# Lecture notes: a nanobody on the copper chaperone PCu(A)C

## The target and its site

Our target is the copper chaperone PCu(A)C from Pseudomonadota, one of the proteins that handle copper for the assembly of cytochrome oxidase. Our binder is a nanobody, numbered here sequentially along the chain. Everything said about binding below, structures and outcomes alike, is inferred by computation and not observed in an experiment.

Target sequence: MRRLMAALLCIGFVSAPAAADEVKAGTITIADAWARATPPAAQVGGAYLILKNAGSPDKLVSASTPVAERTEFHRMSLEDGVMKMRHLPAIEVPAHGTIELKPGGTHLMLVGLKQPLKEGERFPLTLRFERSGTVELQVAVRKMGASGHGSH

Starting nanobody: QVQLQESGGGLVQAGGSLRLSCAASEHTSYFYAAGWFRQAPGKEREFVAAIFEIDGATYYADSVKGRFTISRDNAKRTQYLQMSSLKPEDTAVYYCAARTSYKDFRFNAEFEYWGQGTQVTVSS

Folding the sequences together gives this model.
Amino acid sequence: MRRLMAALLCIGFVSAPAAADEVKAGTITIADAWARATPPAAQVGGAYLILKNAGSPDKLVSASTPVAERTEFHRMSLEDGVMKMRHLPAIEVPAHGTIELKPGGTHLMLVGLKQPLKEGERFPLTLRFERSGTVELQVAVRKMGASGHGSH
Amino acid sequence: QVQLQESGGGLVQAGGSLRLSCAASEHTSYFYAAGWFRQAPGKEREFVAAIFEIDGATYYADSVKGRFTISRDNAKRTQYLQMSSLKPEDTAVYYCAARTSYKDFRFNAEFEYWGQGTQVTVSS
Repeated sequence: MRRLMAALLCIGFVSAPAAADEVKAGTITIADAWARATPPAAQVGGAYLILKNAGSPDKLVSASTPVAERTEFHRMSLEDGVMKMRHLPAIEVPAHGTIELKPGGTHLMLVGLKQPLKEGERFPLTLRFERSGTVELQVAVRKMGASGHGSH
Repeated sequence: QVQLQESGGGLVQAGGSLRLSCAASEHTSYFYAAGWFRQAPGKEREFVAAIFEIDGATYYADSVKGRFTISRDNAKRTQYLQMSSLKPEDTAVYYCAARTSYKDFRFNAEFEYWGQGTQVTVSS
């Protein structure tokens, strides 16, 4: 009688988006982590997320992922008619502040992609904060052309 | 070495539209940034529009915002500038530009390759 039809688990579908979107590291909450799909042979990708800090000032000082050789922090700007991409050594997260990494602003640059990022896949990302320590989260790959947070 | 070639320039009346194209001679699989610049006689070259491939974000000079649209067709390795509501002040040689290197992102994302230019003349 204990027929676990749910035992089939159809769970082979690990892409359950109902998993908690938020991950915590000390006083930092990380939310809505996503990346854009990339064309074949792309060597660089972009990833985005939201940092909410419920405590003392902190810094995101490094990030890593097995899908790329390294991860860098960058900000795009237009200065005197010249497009500039500025490397950031860290992302500061003010006390009780929220920092949004998004297209057209501050982002994680995934340098030296080992494979294309394909829509519907997920990949692990490790973040290290100066005060709040290290945390691993999953990044959802969205369609090429995806542009923002909060639509889900 | 990437070579860029613009096409689609010409003479157009004010209020008209024109679509510029830029093709790469080399089959580079990825442009990290693509852009358009213009230079009127006696003036310095000025930024018009850019698109960054990693985030798909587009950027425009204030003078063209709302009238010009930059895009890319990655399958054709071609970038476009769709120009609408053209004004005599848009008369210039238009240059496409590209950045294909990722190793220099640490310092700035200046454009590495430039086309030879295509003339756009907007008559009143």

The site is mostly a face of β-strands. The target's M76, M83, M85 and M109 give it a greasy, sulfur-rich surface, with V44 and V111 adding to it. Polar and charged groups sit among them: R36, E72, H74, R86, H87 and H107. Loops border the face, with P39, A41, A42 and Q43 in one place and P103 and G104 in another.

In the starting pose, CDR1 of the binder lies near the first loop, CDR2 crosses the methionines, and CDR3 covers V44, V111 and M85. We call the best design so far the template, and each round mutates it.

## CDR2 across the strands

Round 1 combines I54V, D55T and Y59D. In the template, I54 packs against the target's G45, H107 and M109, and its backbone hydrogen-bonds to Y48. D55 sits against P103, with a backbone hydrogen bond to R36 and a side-chain one to the backbone of G104. Y59 lies on M76 and M83.

If we introduce these three mutations together, what we will see is looser binding, according to the prediction. The modelled complex is too uncertain for new contacts to be read. One likely factor is D59, which puts a negative charge where an aromatic ring met methionines, but the round cannot separate the three. The template stays as it was.

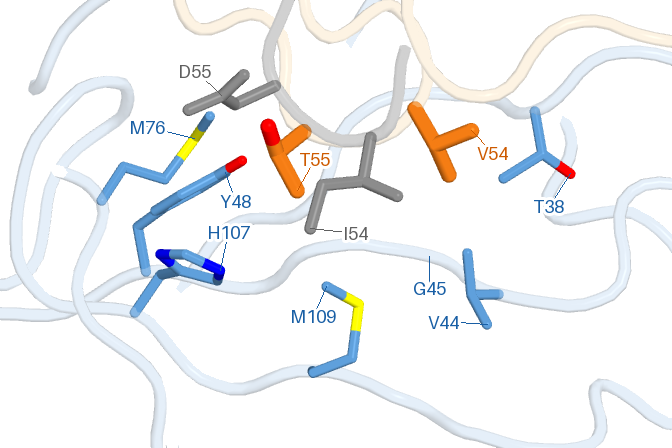
I54V and D55T near the target's G45, Y48, H107 and M109, with the old side chains gray, the new ones orange and the target's residues blue. These views use one predicted model apiece and draw its polar contacts as dashes; some don't hold up in repeat predictions, and the text doesn't count them.

## The CDR3 phenylalanine

Round 2 makes one mutation, F105→Y. The old ring packs against the target's M85.

In the F105Y variant, the binder's predicted hold on the target is essentially unchanged. Y105 still rests on M85 and now also meets H74. The added hydroxyl keeps the ring aromatic, which may be why so little changes. The template keeps F105.

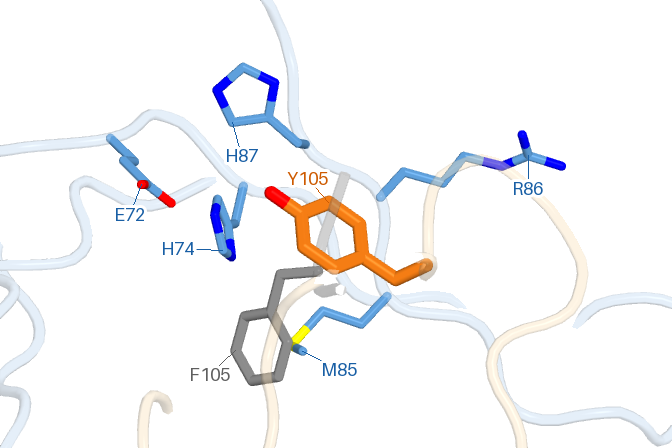
F105Y, with the old binder laid onto the new pose, near the target's H74, M85 and H87.

## Aromatic positions in CDR1 and CDR2

Round 3 brings in Y30M, F52W and Y59M. Y30 touches the target's P39 and A42, F52 covers M76 and M85, and Y59 covers M76 and M83.

Relative to the template, this trio makes the predicted interaction neither clearly stronger nor clearly weaker. M30 keeps A42 but leaves P39. W52 spreads over M76, M83, M85 and M109, while M59 adds S77 and L78 to its old partners. Meanwhile I54 loses M109. All three replacements are large and largely nonpolar, so gains and losses may simply balance. None is carried forward.

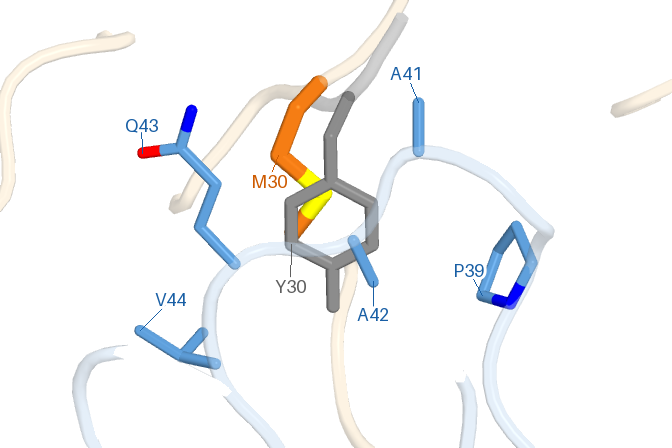
Y30M near the target's P39, A41 and A42.

Round 4 combines Y32F, I54F and A57V. Y32 packs on the target's V44, I54 has the contacts described in the first round, and A57 only grazes G104.

If we introduce all three, what we will see is much tighter predicted binding. F32 now reaches M85 as well as V44. F54 covers V44, G45, M85, H107 and M109, and its backbone bonds to R36, a link that D55 gives up. V57 settles against P103 and G104. Elsewhere, Y102 gains a hydrogen bond to E72. The extra nonpolar surface plausibly suits this face, though credit cannot be divided among the mutations. All three enter the template.

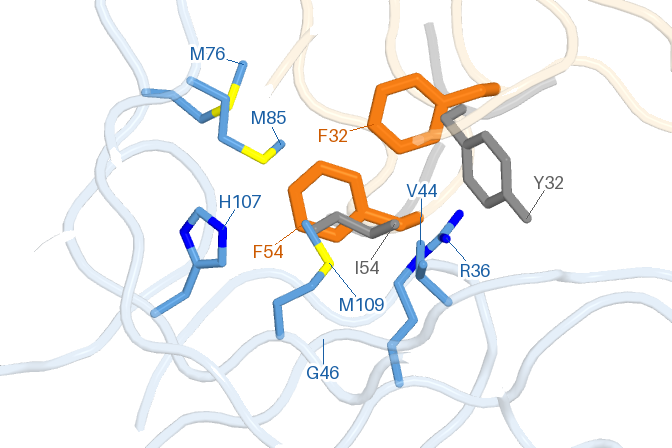
I54F and Y32F near the target's V44, M85, H107 and M109.

## The CDR3 loop and the centre of CDR2

Round 5 tests R106→N alone. R106 has no steady contact with the target.

In the R106N variant, the predicted hold on the target is about the same. N106 comes only within grazing distance of the target's M85 and R86, and F105 loses a backbone-to-backbone hydrogen bond with M85. Removing a positive charge near R86 might help a little, with the lost bond offsetting it. The template keeps R106.

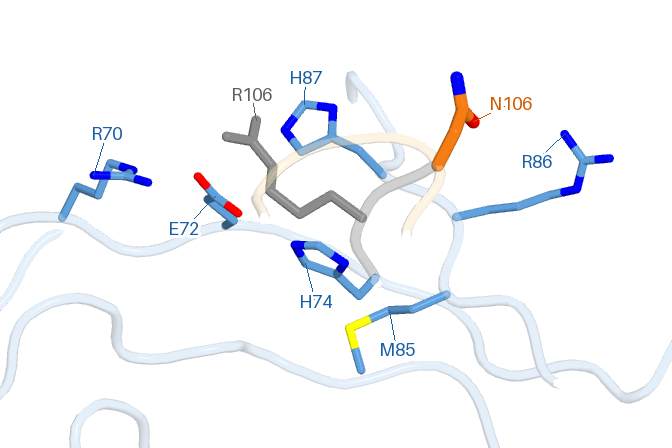
R106N near the target's M85, R86 and H87.

Round 6 combines A50F, F54Q and N108S. A50 and N108 make no steady contact, whereas F54 is the broad CDR2 contact on the target's V44, G45, M85, H107 and M109.

Relative to the template, this combination makes the interaction much weaker, again as a prediction. No trustworthy pose emerges, so there are no new contacts to interpret. Q54 would place a polar amide among largely nonpolar neighbours, a plausible part of the loss, but the bulk added at position 50 may matter too. The template is unchanged.

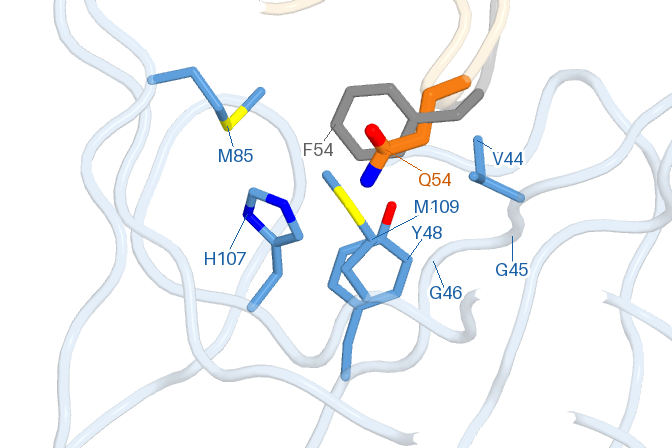
F54Q near the target's V44, M85, H107 and M109.

Round 7 returns to CDR3 with K103L, D104G and R106N. None of the old residues holds a steady contact with the target.

If we introduce them together, what we will see is tighter predicted binding. The N106 side chain now hydrogen-bonds to the backbone of H87. F105 packs on H87, and F107 takes over the backbone-to-backbone bond with M85. G104 merely grazes H74, and L103 touches nothing steadily. Since R106N alone changes little, the gain depends on the other mutations or on the combination; a more flexible glycine may help the loop resettle. All three join the template.

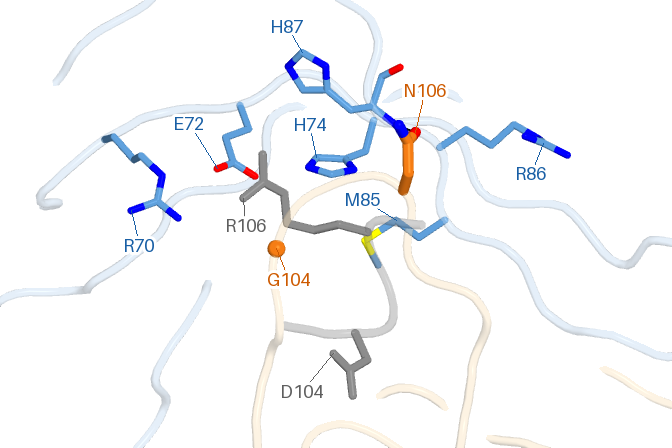
R106N and D104G near the target's H74, M85, R86 and H87.

## From the CDR1 edge to the CDR3 tyrosine

Round 8 combines S29G, F52V and E53L. S29 grazes the target's A41, F52 packs on M76 and M83, and E53 leans on P39 while its backbone bonds to R36.

In this triple variant, the binder's predicted hold on the target is weaker. V52 keeps M76 but loses M83, L53 only brushes R36, and G29 touches nothing. Y102 also loses hydrogen bonds to Q43 and H74. Valine is smaller than phenylalanine and probably covers the methionines less well, though the other mutations may contribute. The template stands.

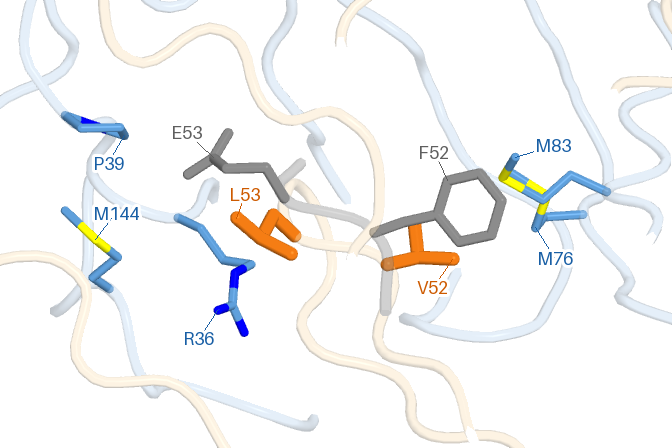
E53L and F52V near the target's R36, P39, M76 and M83.

Round 9 combines Y30F, D55I and F105L. Y30 packs on the target's A41, A42 and Q43. D55 meets P103, and its side chain bonds to the backbone of G104. F105 packs on E72 and H87.

Relative to the template, these mutations make the predicted interaction much weaker. F30 loses its steady contacts, I55 turns to M76, and L105 keeps E72 and H87. F54 also loses its backbone bond to R36. Isoleucine cannot replace the aspartate's side-chain hydrogen bond, which may contribute, but the round isolates no single cause. Nothing is carried forward.

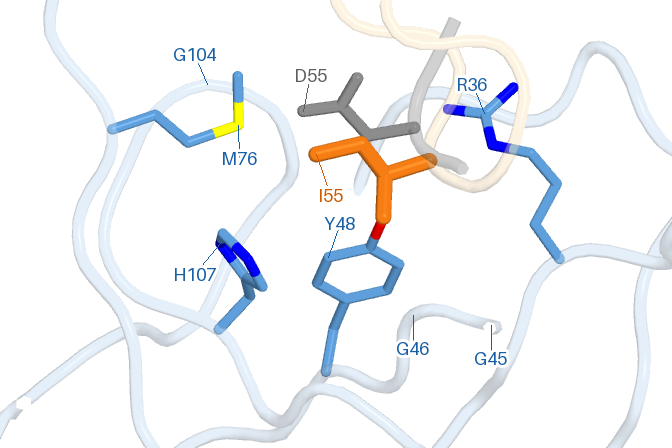
D55I near the target's R36, M76, G104 and H107.

Round 10 combines F32Y, Y59D and F105Y. F32 packs on the target's V44 and M85, Y59 on M76 and M83, and F105 on E72 and H87.

If we introduce this set, what we will see is much looser predicted binding. Y32 gains side-chain hydrogen bonds to the backbone of Q43 and V44 but loses M85. D59 touches only L78, and Y105 keeps H87 without E72. As in the first round, a charge at position 59 seems poorly matched to the methionines, though it again arrives with company. The template keeps its aromatics.

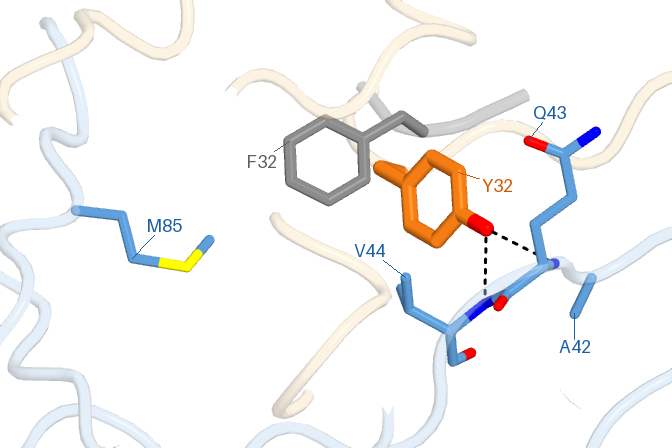
F32Y near the target's Q43, V44 and M85.

Round 11 combines V57P, Y102G and F105V. V57 packs on the target's P103 and G104, and F105 on E72 and H87. Y102 packs on V44, M109 and V111, hydrogen-bonds through its side chain to E72 and H74, and bonds through its backbone to Q43.

In this variant, the predicted hold on the target is much weaker. P57 retains its contacts, but G102 only grazes M109, and V105 exchanges packing for a backbone-to-backbone bond with H87. Glycine has no side chain to replace the tyrosine's ring and hydroxyl, a likely contributor. The template does not change.

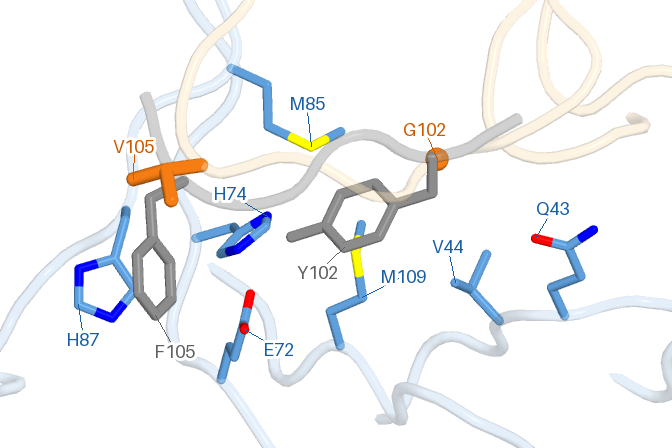
Y102G and F105V near the target's V44, E72, H74 and H87.

## The middle of CDR2

Round 12 isolates F54→G. F54 packs on the target's M85, H107 and M109, with a backbone hydrogen bond to R36.

Relative to the template, F54G makes the predicted interaction much weaker. G54 keeps no steady contact, and D55 and Y102 lose hydrogen bonds to G104 and Q43. The simplest inference is that the nonpolar ring matters here, and with one mutation the loss does belong to this position. F54 stays.

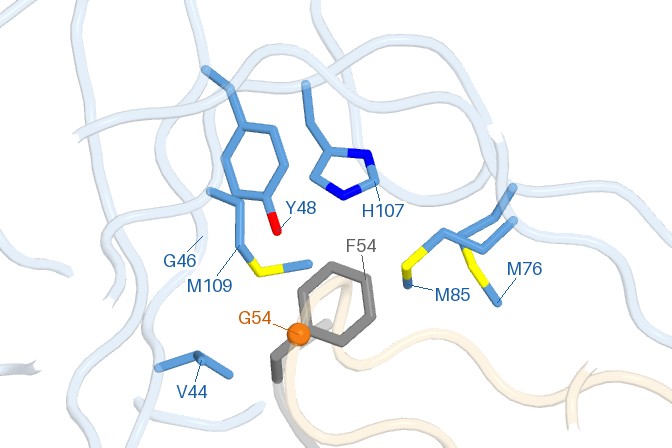
F54G near the target's V44, M85, H107 and M109.

Round 13 isolates T58→G. T58 has no steady contact with the target.

If we introduce T58G, what we will see is tighter predicted binding. G58 touches nothing either. Its neighbour Y59 gains contact with G104, while D55 loses its side-chain bond there. These changes do not clearly explain the gain; added backbone flexibility is only a possibility. G58 enters the template.

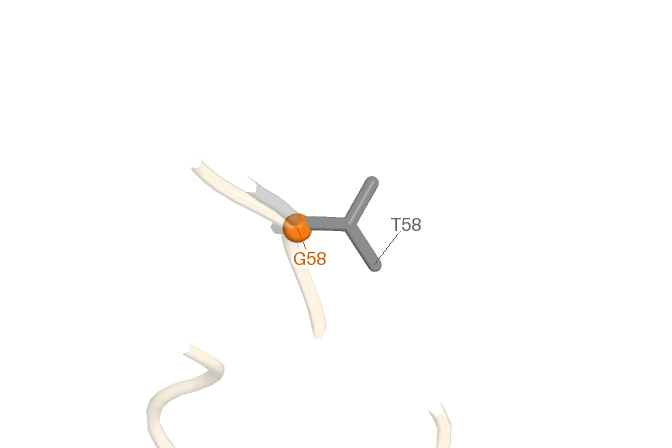
T58G, where no target residue is close enough to be drawn.

Round 14 combines S29G, F52V and E110N. F52 packs on the target's M76 and M83; S29 and E110 have no steady contacts.

In this variant, the predicted hold on the target is weaker. V52 still meets both methionines, and D55 regains its bond to G104, but the framework residue F47 loses M83. Valine's smaller surface may again be part of the reason, although S29G accompanies F52V both times. The template remains.

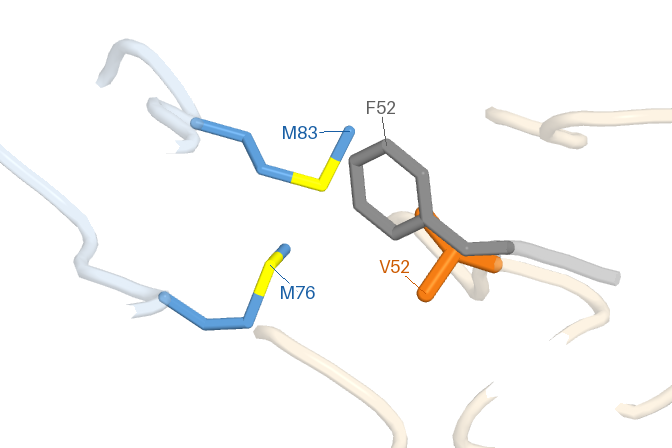
F52V near the target's M76 and M83.

## CDR3 tyrosine and its neighbours

Round 15 combines Y59L, Y102G and F105Y. Y59 packs on the target's M76, M83 and G104. Y102 packs on V44, E72, M85 and V111, with side-chain bonds to E72 and H74 and a backbone bond to Q43. F105 packs on H87 and bonds through its backbone to H74.

Relative to the template, this set makes the predicted interaction much weaker. L59 keeps only M83, G102 keeps only the backbone bond, and Y105 has no steady contact. N106 also loses H87. Removing the side chain at 102 is again a plausible contributor, not a proven cause. No mutation is kept.

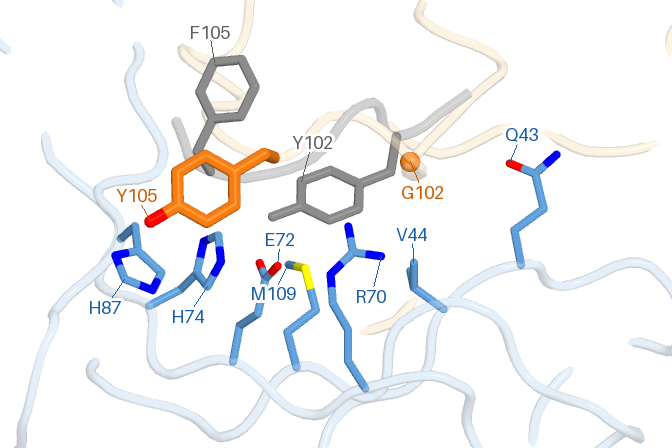
Y102G and F105Y near the target's V44, E72, H74 and H87.

Round 16 combines F52N, Y102F and F105L, at positions whose template contacts we have just met: F52 on the target's M76 and M83, Y102 across V44 to V111, and F105 at H74 and H87.

If we introduce them, what we will see is much looser predicted binding. N52 only grazes its methionines. F102 still packs on V44, reaches M109 and keeps the backbone bond to Q43, but its side-chain bonds to E72 and H74 are gone. L105 packs on E72 and H87 and keeps its backbone bond to H74. A polar group at 52 and a missing hydroxyl at 102 both plausibly hurt, in unknown proportion. The template stands.

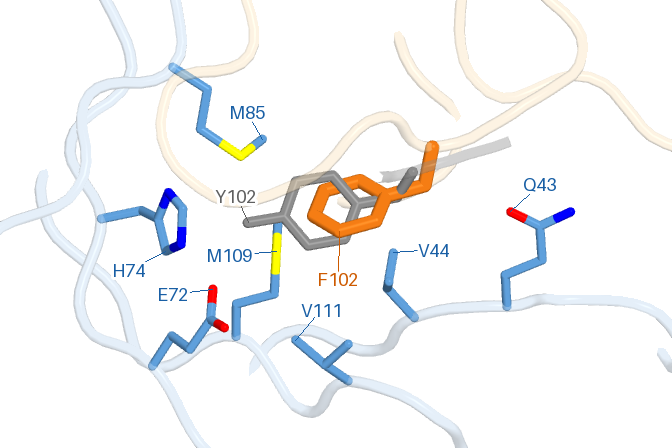
Y102F near the target's V44, E72, H74 and M109.

## The final design

The best design is therefore the template set by T58G. It carries Y32F, I54F, A57V, T58G, K103L, D104G and R106N, and its predicted binding is far stronger than the starting nanobody's.

Final nanobody: QVQLQESGGGLVQAGGSLRLSCAASEHTSYFFAAGWFRQAPGKEREFVAAIFEFDGVGYYADSVKGRFTISRDNAKRTQYLQMSSLKPEDTAVYYCAARTSYLGFNFNAEFEYWGQGTQVTVSS

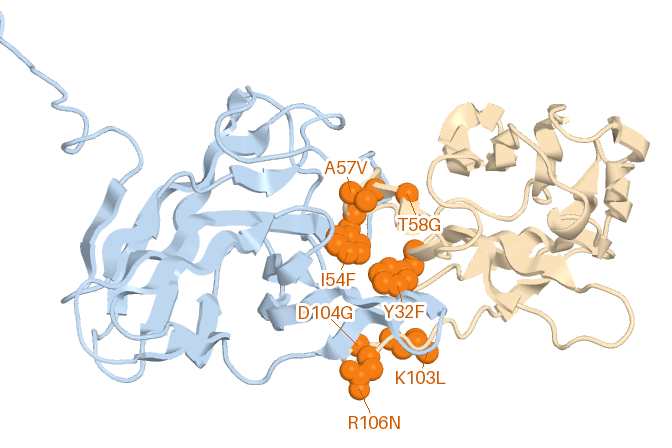
The whole final complex, with the target pale blue, the binder pale orange and the side chains that differ from the start shown as orange spheres.

## What this target wants from a binder

The predictions favor broad, nonpolar side chains over the methionine-rich strands. Position 54 is the clearest case: phenylalanine arrives in a strongly improved combination, and replacing it with glycine alone is very costly. Position 52 also appears to want a large aromatic; tryptophan is tolerated within a group, while valine and asparagine appear only in weaker ones. At 59, tyrosine is the safe choice, and aspartate is best avoided.

Position 102 seems to want both the ring and the hydroxyl of tyrosine, which meet V44 and the polar pair E72 and H74. Its glycine and phenylalanine variants all fare much worse, but always alongside other mutations. F32 and V57 belong to a successful group, so their separate worth is unknown.

Near H87, N106 looks useful within the L103 and G104 loop, not by itself. F105Y is neutral alone in the starting design, so later losses cannot be pinned on position 105. At 55, aspartate is the cautious choice, yet its bond to G104 is absent from the final pose and cannot be essential. Finally, G58 is a reminder that a residue without contacts can still matter.